User: The target is a BlaI/MecI/CopY family transcriptional regulator from Peptostreptococcus.

Target sequence: MRGLLTKLSDREEDVMSILWNTDKSLTATEIFHCNEEISKNTIQVVLRNLLKKEYIKVSDVVYSGTTLSRSYTYLITAEEYAADQLQALKNSTFSFSHTAFYEYMKKYGNQDILDGIKKNA

Starting nanobody: QLQLVESGGGLVQPGGSLRLSCEASGSISSINVVAWYRQAPGKQRELVAWITNEKMKYYADSVKGRFTISRDNAKNTVYLQMNSLRPEDTAIYYCAAYVREGSTREEHWGKGTPVTVSS

Here is the predicted structure of the unmutated complex.
């Protein structure tokens, strides 16, 4: 991979997606209630891996029922991840075209994104 | 600065109901999460419920099925409907808002509204 970020598994992306859609720090129990198809045990393993990969940090220790639980928040934003994925693709693509990329974005109604990029350029 | 004001607390008998309101001084449509916490005397603050701007909801097990969180962006208000109240629900209830500005995340807290459930 040619990007700067460590690769994520599908389960790790699922957990990150929950964190990215909630700007609140979350416990494993809260994450579980957002996607109960993933067992609590699996979520704990995923969180440990995401800590090791530095995608998340422990934000606090809070009560979850009668027990103390870690709460987690992202260190890598969804936008940083998306930009790194684009960078990795660009570095591996022999003839990446900025024009073709821009035309696709424009054609499929991403004007809000294009306007936001221009405003910050 | 965003300010949160809780209201609707009071004294109620067991089995009764209360509706708490959390009104924001600015638009809540940009607020990703609004949460209710509670703290009983001598105890740690605990999470009760939260709601996202996409209306995803969480409830603590102790309140699930009895409490309902809802969001009215037009009124800049989040509600906590509390039914079948029990003495162990007695606490000061706090509203918190979680806001993102670019890469910066902020927490904003209200001052709380007291709820007493007693026979």
């Amino acid at each position: 991979m040619r990007g700067l970020l460590t690769k994520l598994s599908d389960r790790e992306e699922d957990v990150m997606s929950i964190l990215w859609n909630t700007d609140k720090s979350l416990t494993a129990t809260e994450i579980f209630h957002c996607n109960e198809e993933i067992s609590k045990n699996t979520i704990q393993v995923v969180l440990r891996n995401l800590l090791k990969k530095e995608y998340i940090k422990v934000s606090d220790v809070v009560y979850s029922g009668t027990t103390l639980s870690r709460s987690y928040t992202y260190l890598i934003t969804a936008e940083e991840y998306a930009a790194d994925q684009l960078q990795a693709l660009k570095n591996s693509t022999f003839s990446f075209s900025h024009t073709a990329f821009y035309e696709y974005m424009k054609k499929y109604g991403n004007q809000d994104i294009l306007d936001g990029i221009k405003k910050n350029a | 600065q965003l300010q949160l004001v809780e209201s609707g607390g009071g004294l109620v008998q067991p089995g009764g109901s209360l509706r708490l309101s959390c009104e924001a001084s600015g638009s809540i449509s940009s607020i990703n999460v609004v949460a209710w916490y509670r703290q009983a005397p001598g105890k740690q603050r605990e999470l009760v419920a939260w709601i996202t701007n996409e209306k995803m909801k969480y409830y603590a097990d102790s309140v699930k099925g009895r409490f309902t969180i809802s969001r009215d962006n037009a009124k800049n208000t989040v509600y906590l409907q509390m039914n079948s109240l029990r003495p162990e629900d007695t606490a000061i209830y706090y509203c918190a808002a979680y806001v993102r500005e670019g890469s910066t995340r902020e927490e904003h807290w209200g001052k709380g509204t007291p709820v007493t459930v007693s026979s």

All structures and binding effects here are computed, and none has been measured.

The first round is Trp50Ile/Glu54Ser in the binder's CDR2, numbering each chain sequentially. Trp50 lies against target Thr22, Lys24, Leu26 and Cys34 and hydrogen-bonds to Glu30, while Glu54 grazes target Asn21. Is binding weaker or stronger?

Reply: Much weaker, by prediction. No reliable bound arrangement emerges. Losing the broad indole ring is the likely cause, though the two mutations are not tested separately.

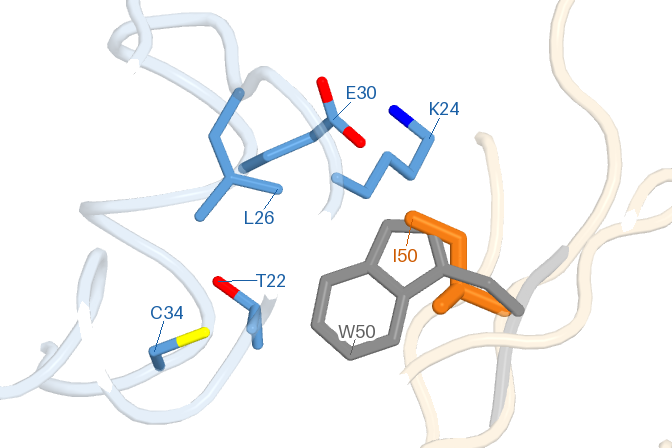
Trp50Ile is overlaid on the earlier pose, with the old side chain gray, the new one orange, and target Thr22, Lys24, Leu26, Glu30 and Cys34 blue. Throughout, dashed lines are the polar contacts of just the one model drawn; only those that persist from model to model count as bonds in the text.

User: Binder Thr52, also in CDR2, only brushes target Asn21 and Thr22. Would Thr52Asn help or hurt?

Reply: It is predicted to help, and this becomes the current lead. Asn52 hydrogen-bonds to the backbone of target Asn21, probably because its amide reaches farther than threonine's hydroxyl.

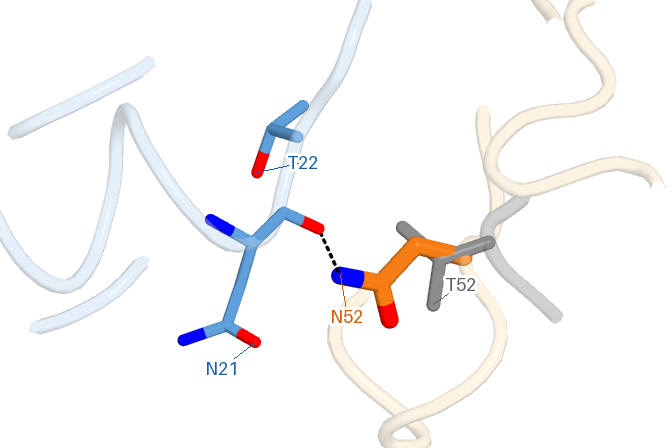
Thr52Asn appears beside target Asn21 and Thr22.

User: Asn52Val replaces that side chain bonded to target Asn21. Does binding improve over the current lead?

Reply: No, predicted binding declines sharply. The binder has no convincing placement. Valine cannot make the hydrogen bond and, unlike both asparagine and threonine, offers nothing polar to this stretch of target backbone, which may explain the drop.

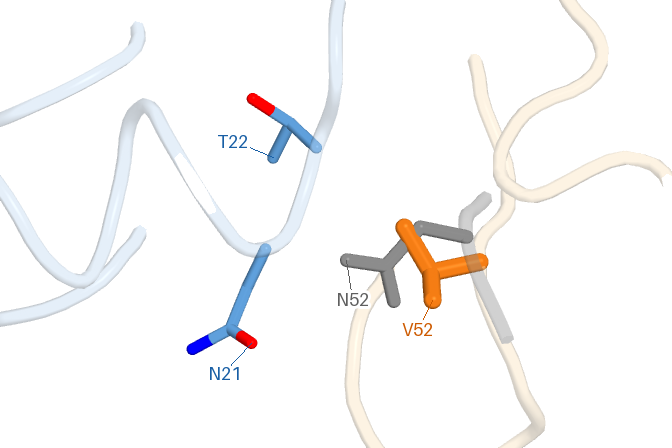
Asn52Val is shown with target Asn21 and Thr22.

User: Binder Ile28 in CDR1 and Glu106 in CDR3 have no lasting contact with the target. If Ile28Thr/Glu106Ser were built, would it beat the current lead?

Reply: Most likely, yes, and both mutations join Asn52 in the current lead. Neither new residue holds a contact either, but binder Asn32 now rests against target Thr22 and hydrogen-bonds to its backbone. The benefit seems indirect and cannot be assigned to either mutation alone.

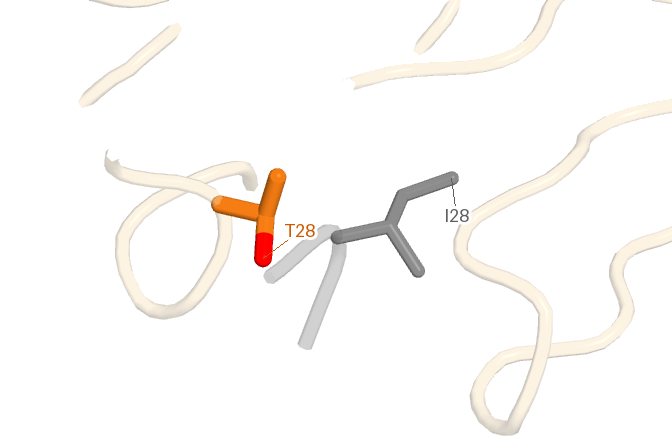
Ile28Thr is shown with the old binder overlaid on the new pose and no target residue near enough to draw.

User: Arg105 in CDR3 hydrogen-bonds to target Thr73 and the backbone of Tyr74, and also leans on that tyrosine. Is Arg105Gly favourable?

Reply: No, it is predicted to be highly unfavourable. The modelled complex becomes uncertain. Glycine has no side chain to reach this target strand, and it may also loosen the loop.

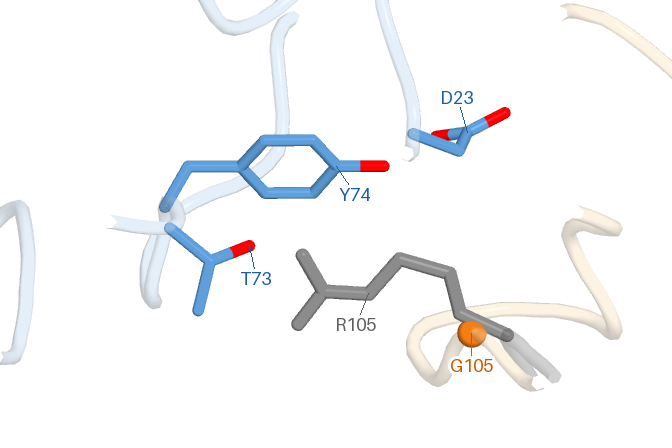
Arg105Gly appears with target Asp23, Thr73 and Tyr74.

User: Tyr98 in CDR3 rests against target Lys24. Suppose someone swapped in Tyr98Arg. Would that be an upgrade?

Reply: No, a large predicted downgrade. No dependable binding mode is found. An aromatic ring suits the lysine's long hydrocarbon stem, whereas arginine probably brings two positive charges together.

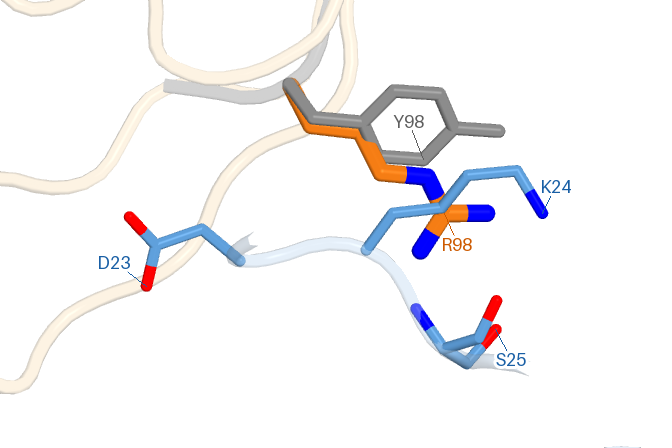
Tyr98Arg is overlaid on the earlier pose near target Asp23, Lys24 and Ser25.

User: Tyr98Thr trades the same ring on target Lys24 for a small polar side chain. Weaker or stronger?

Reply: Far weaker, the prediction says. The binder finds no clear seat. Threonine keeps a hydroxyl but is probably too short to cover the lysine.

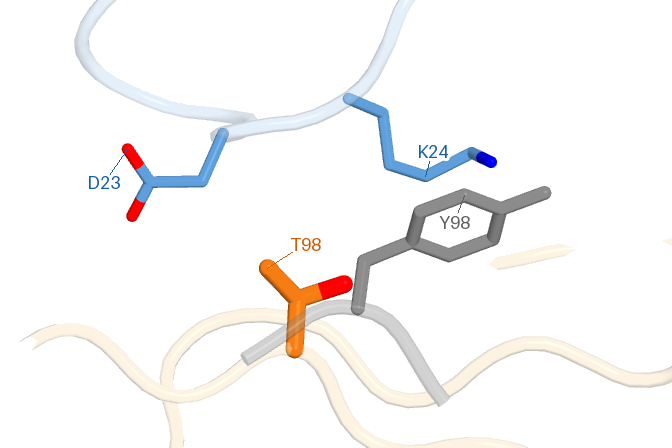
Tyr98Thr is drawn with target Asp23 and Lys24.

User: Would Tyr98His, with a smaller ring where tyrosine meets target Lys24, help or hurt?

Reply: It is expected to hurt. His98 touches target Asp23 and Lys24, but binder Asn32 loses its packing and backbone hydrogen bond with target Thr22. The smaller ring seems to be only a partial substitute.

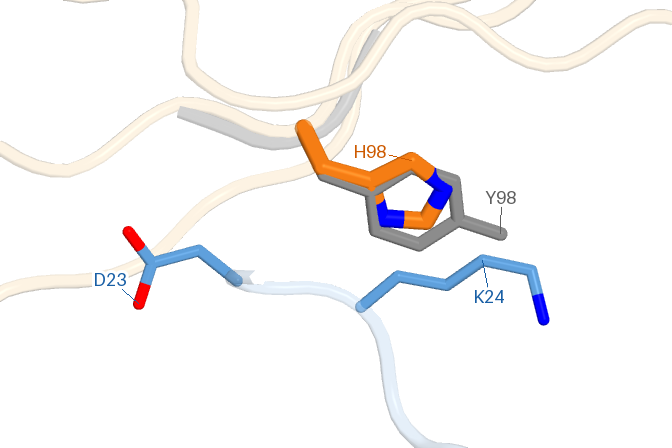
Tyr98His appears beside target Asp23 and Lys24.

User: Val33 in CDR1 sits against target Thr22 and Lys24. Compared with the current lead, does Val33Asp improve binding?

Reply: No, computed binding declines. Asp33 touches target Thr22 and hydrogen-bonds to it and to the Asp23 backbone, while binder Tyr98 and Arg105 gain contact with Asp23. However, the new carboxylate lies near that target aspartate's negative charge, and binder Asn32 loses its bonds to the target backbone at Asn21 and Thr22, along with its Thr22 packing. Those costs apparently outweigh the gains.

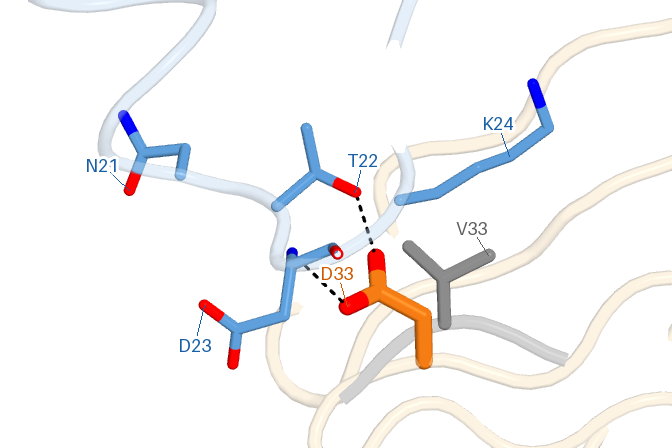
Val33Asp is shown with target Asn21, Thr22, Asp23 and Lys24.

User: Tyr98Gln puts a flexible amide in place of the binder's ring on target Lys24. Assuming it were built, would it beat the current lead?

Reply: Probably not; it is predicted to fall far short. There is no trustworthy pose, which suggests that reach and polarity cannot replace a flat aromatic face.

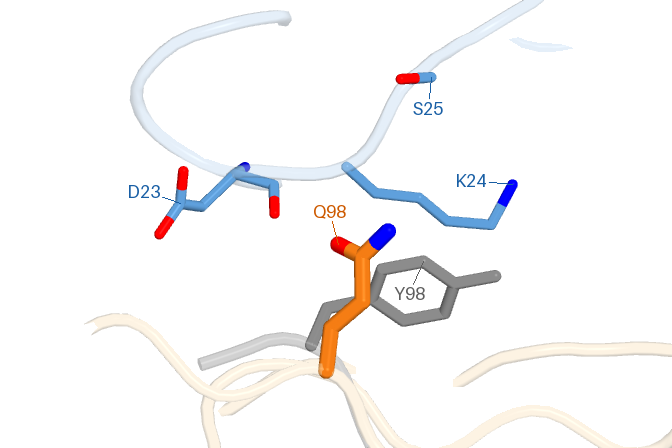
Tyr98Gln is drawn near target Asp23, Lys24 and Ser25.

User: Is Arg105Gln a favourable change for the binder arginine that bonds to target Thr73 and Tyr74?

Reply: No, strongly unfavourable in the model. Gln105 still touches target Tyr74 and hydrogen-bonds to it and Asp23, but the bonds to Thr73 and the Tyr74 backbone disappear. Binder Asn32 also lets go of target Thr22. Arginine's length or charge probably matters more than simply having hydrogen bonds.

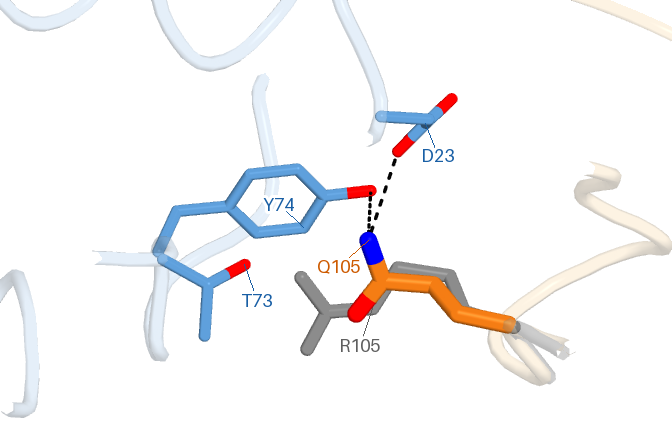
Arg105Gln appears with target Asp23, Thr73 and Tyr74.

User: Tyr58 in CDR2 lies along Glu30 and His33 of a target helix. Would swapping in Tyr58Gly be an upgrade?

Reply: No, a steep downgrade is predicted. The binder's position becomes ill-defined, presumably because glycine removes the surface that covers this part of the helix.

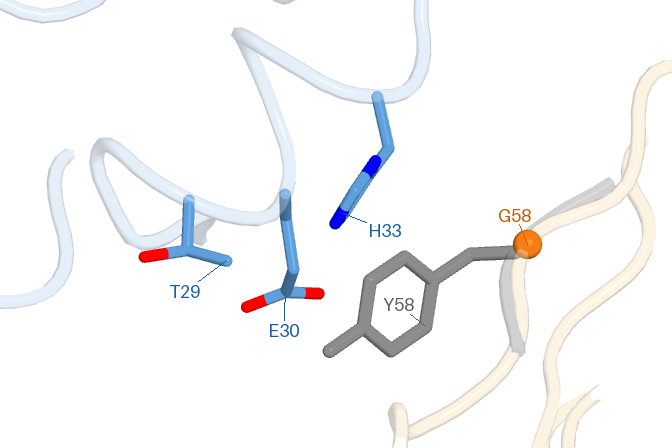
Tyr58Gly is overlaid on the earlier pose beside target Thr29, Glu30 and His33.

User: Val33Tyr enlarges the binder residue touching target Thr22 and Lys24. Weaker or stronger?

Reply: Much weaker, as modelled. No credible complex results. A site that accommodates valine probably lacks room for tyrosine's ring.

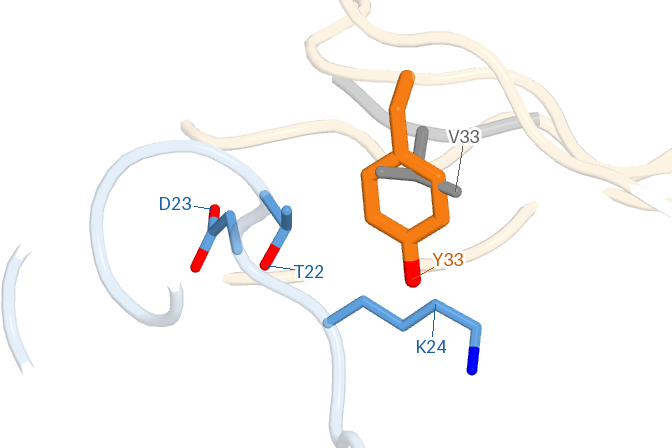
Val33Tyr is shown with target Thr22, Asp23 and Lys24.

User: Would Tyr98Trp, enlarging the binder's ring against target Lys24, help or hurt?

Reply: Neither, really; predicted binding is about the same, so the current lead keeps tyrosine. Trp98 contacts target Asp23 as well as Lys24, while binder Leu47 loses touch with Lys24. A large aromatic face seems to be what counts, with the gain and loss perhaps cancelling.

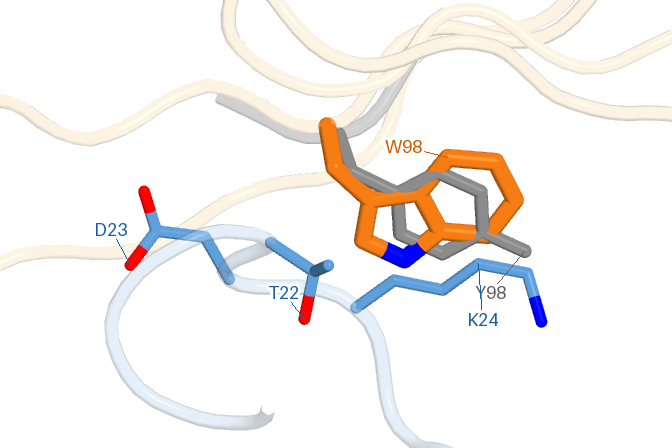
Tyr98Trp appears near target Thr22, Asp23 and Lys24.

User: Tyr98Gly removes the side chain that meets target Lys24. Does this version improve on the current lead?

Reply: No, predicted binding falls steeply. The model cannot place the binder with confidence, again consistent with the lysine needing a ring to lie against.

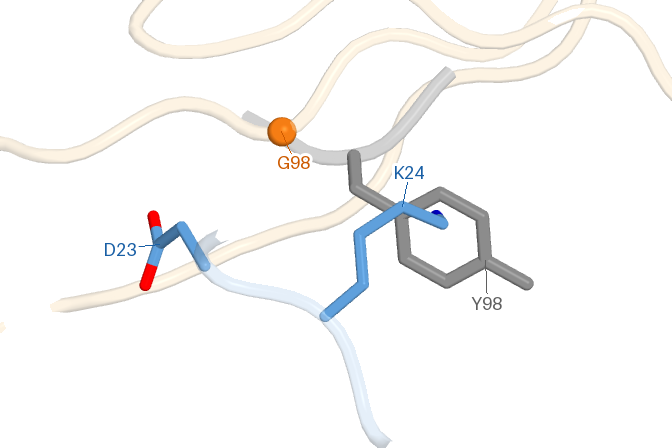
Tyr98Gly is drawn with target Asp23 and Lys24.

User: Arg105Pro puts proline where CDR3 bonds to target Thr73 and Tyr74. If built, would it outdo the current lead?

Reply: Probably not; it is expected to trail far behind. Pro105 touches only target Asp23, and binder Asn32 loses its bond to the target's Thr22 backbone. Like glycine and glutamine, proline fails to reproduce arginine's hold on the strand, the likely shared problem.

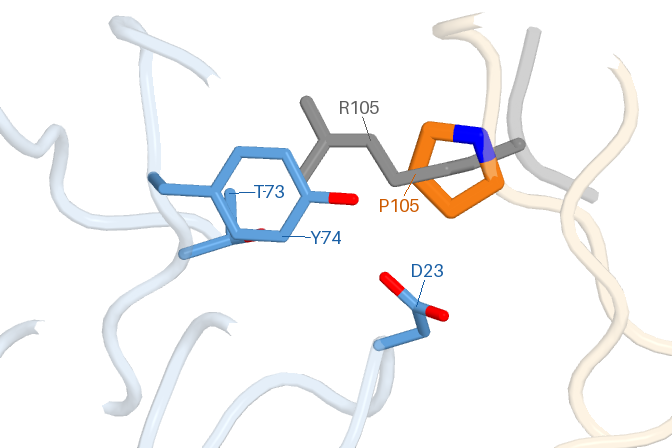
Arg105Pro is shown beside target Asp23, Thr73 and Tyr74.

User: Val33Thr exchanges a methyl for a hydroxyl where the binder meets target Thr22 and Lys24. Is that favourable?

Reply: Yes, it is predicted to be favourable and enters the current lead. Thr33 keeps the contact with target Lys24 and hydrogen-bonds to the Thr22 backbone. It probably works by adding polarity within valine's shape, without aspartate's charge or tyrosine's bulk.

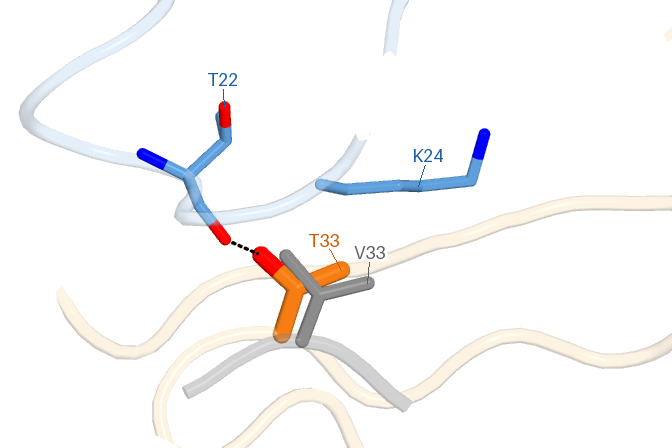
Val33Thr appears with target Thr22 and Lys24.

User: Suppose Tyr58Asp replaced the binder's ring on target Glu30 and His33. Would that be an upgrade?

Reply: No, a predicted downgrade. Asp58 touches and hydrogen-bonds to target His33, and binder Tyr98 gains contact with target Asp23. But the new negative charge sits close to target Glu30, and that repulsion, together with the lost ring, probably costs more than the bond returns.

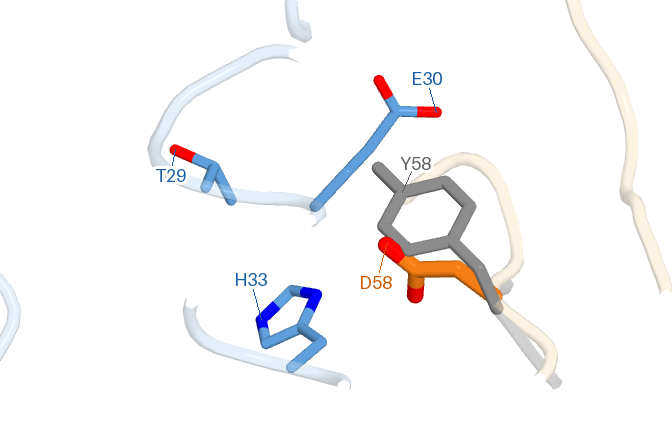
Tyr58Asp is drawn near target Thr29, Glu30 and His33.

User: Which design comes out best overall?

Reply: The one carrying Ile28Thr/Val33Thr/Thr52Asn/Glu106Ser. It is predicted to bind far better than the starting nanobody, with a confidently modelled interface.

Its sequence: QLQLVESGGGLVQPGGSLRLSCEASGSTSSINTVAWYRQAPGKQRELVAWINNEKMKYYADSVKGRFTISRDNAKNTVYLQMNSLRPEDTAIYYCAAYVREGSTRSEHWGKGTPVTVSS

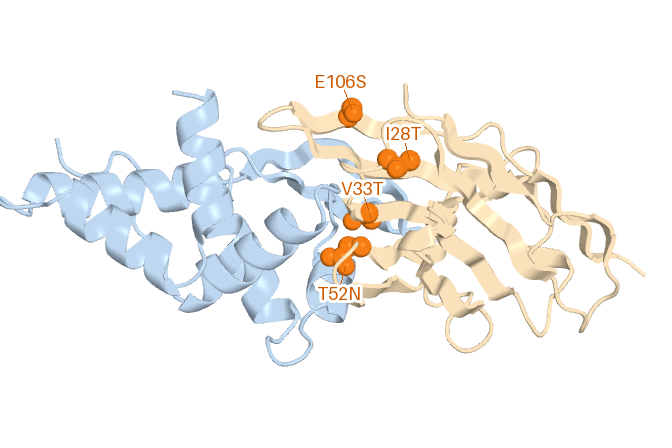
The final complex shows the target in pale blue and the binder in pale orange, with side chains changed from the start as orange spheres.

User: What does this target want from a binder?

Reply: The predictions favour compact, neutral hydrogen-bonding side chains facing the target backbone at Asn21 and Thr22, supplied by binder Asn32, Thr33 and Asn52. Around them they favour large aromatics: tyrosine or tryptophan at binder position 98 against target Lys24, Tyr58 on the target helix at Glu30 and His33, and probably Trp50, although it is changed only in a pair. Binder position 105 prefers arginine, which reaches target Thr73 and the Tyr74 backbone.

Binder Arg100 also forms a salt bridge with target Glu79, and binder Gln44, Leu47 and Met56 add packing, but no round tests their importance.

The predictions argue against shrinking the aromatics, replacing Arg105, putting bulk at binder position 33 or making position 52 nonpolar. They also disfavour like charges beside target Asp23, Lys24 or Glu30. A new hydrogen bond appears to pay off when the side chain making it also suits its neighbours in size and charge.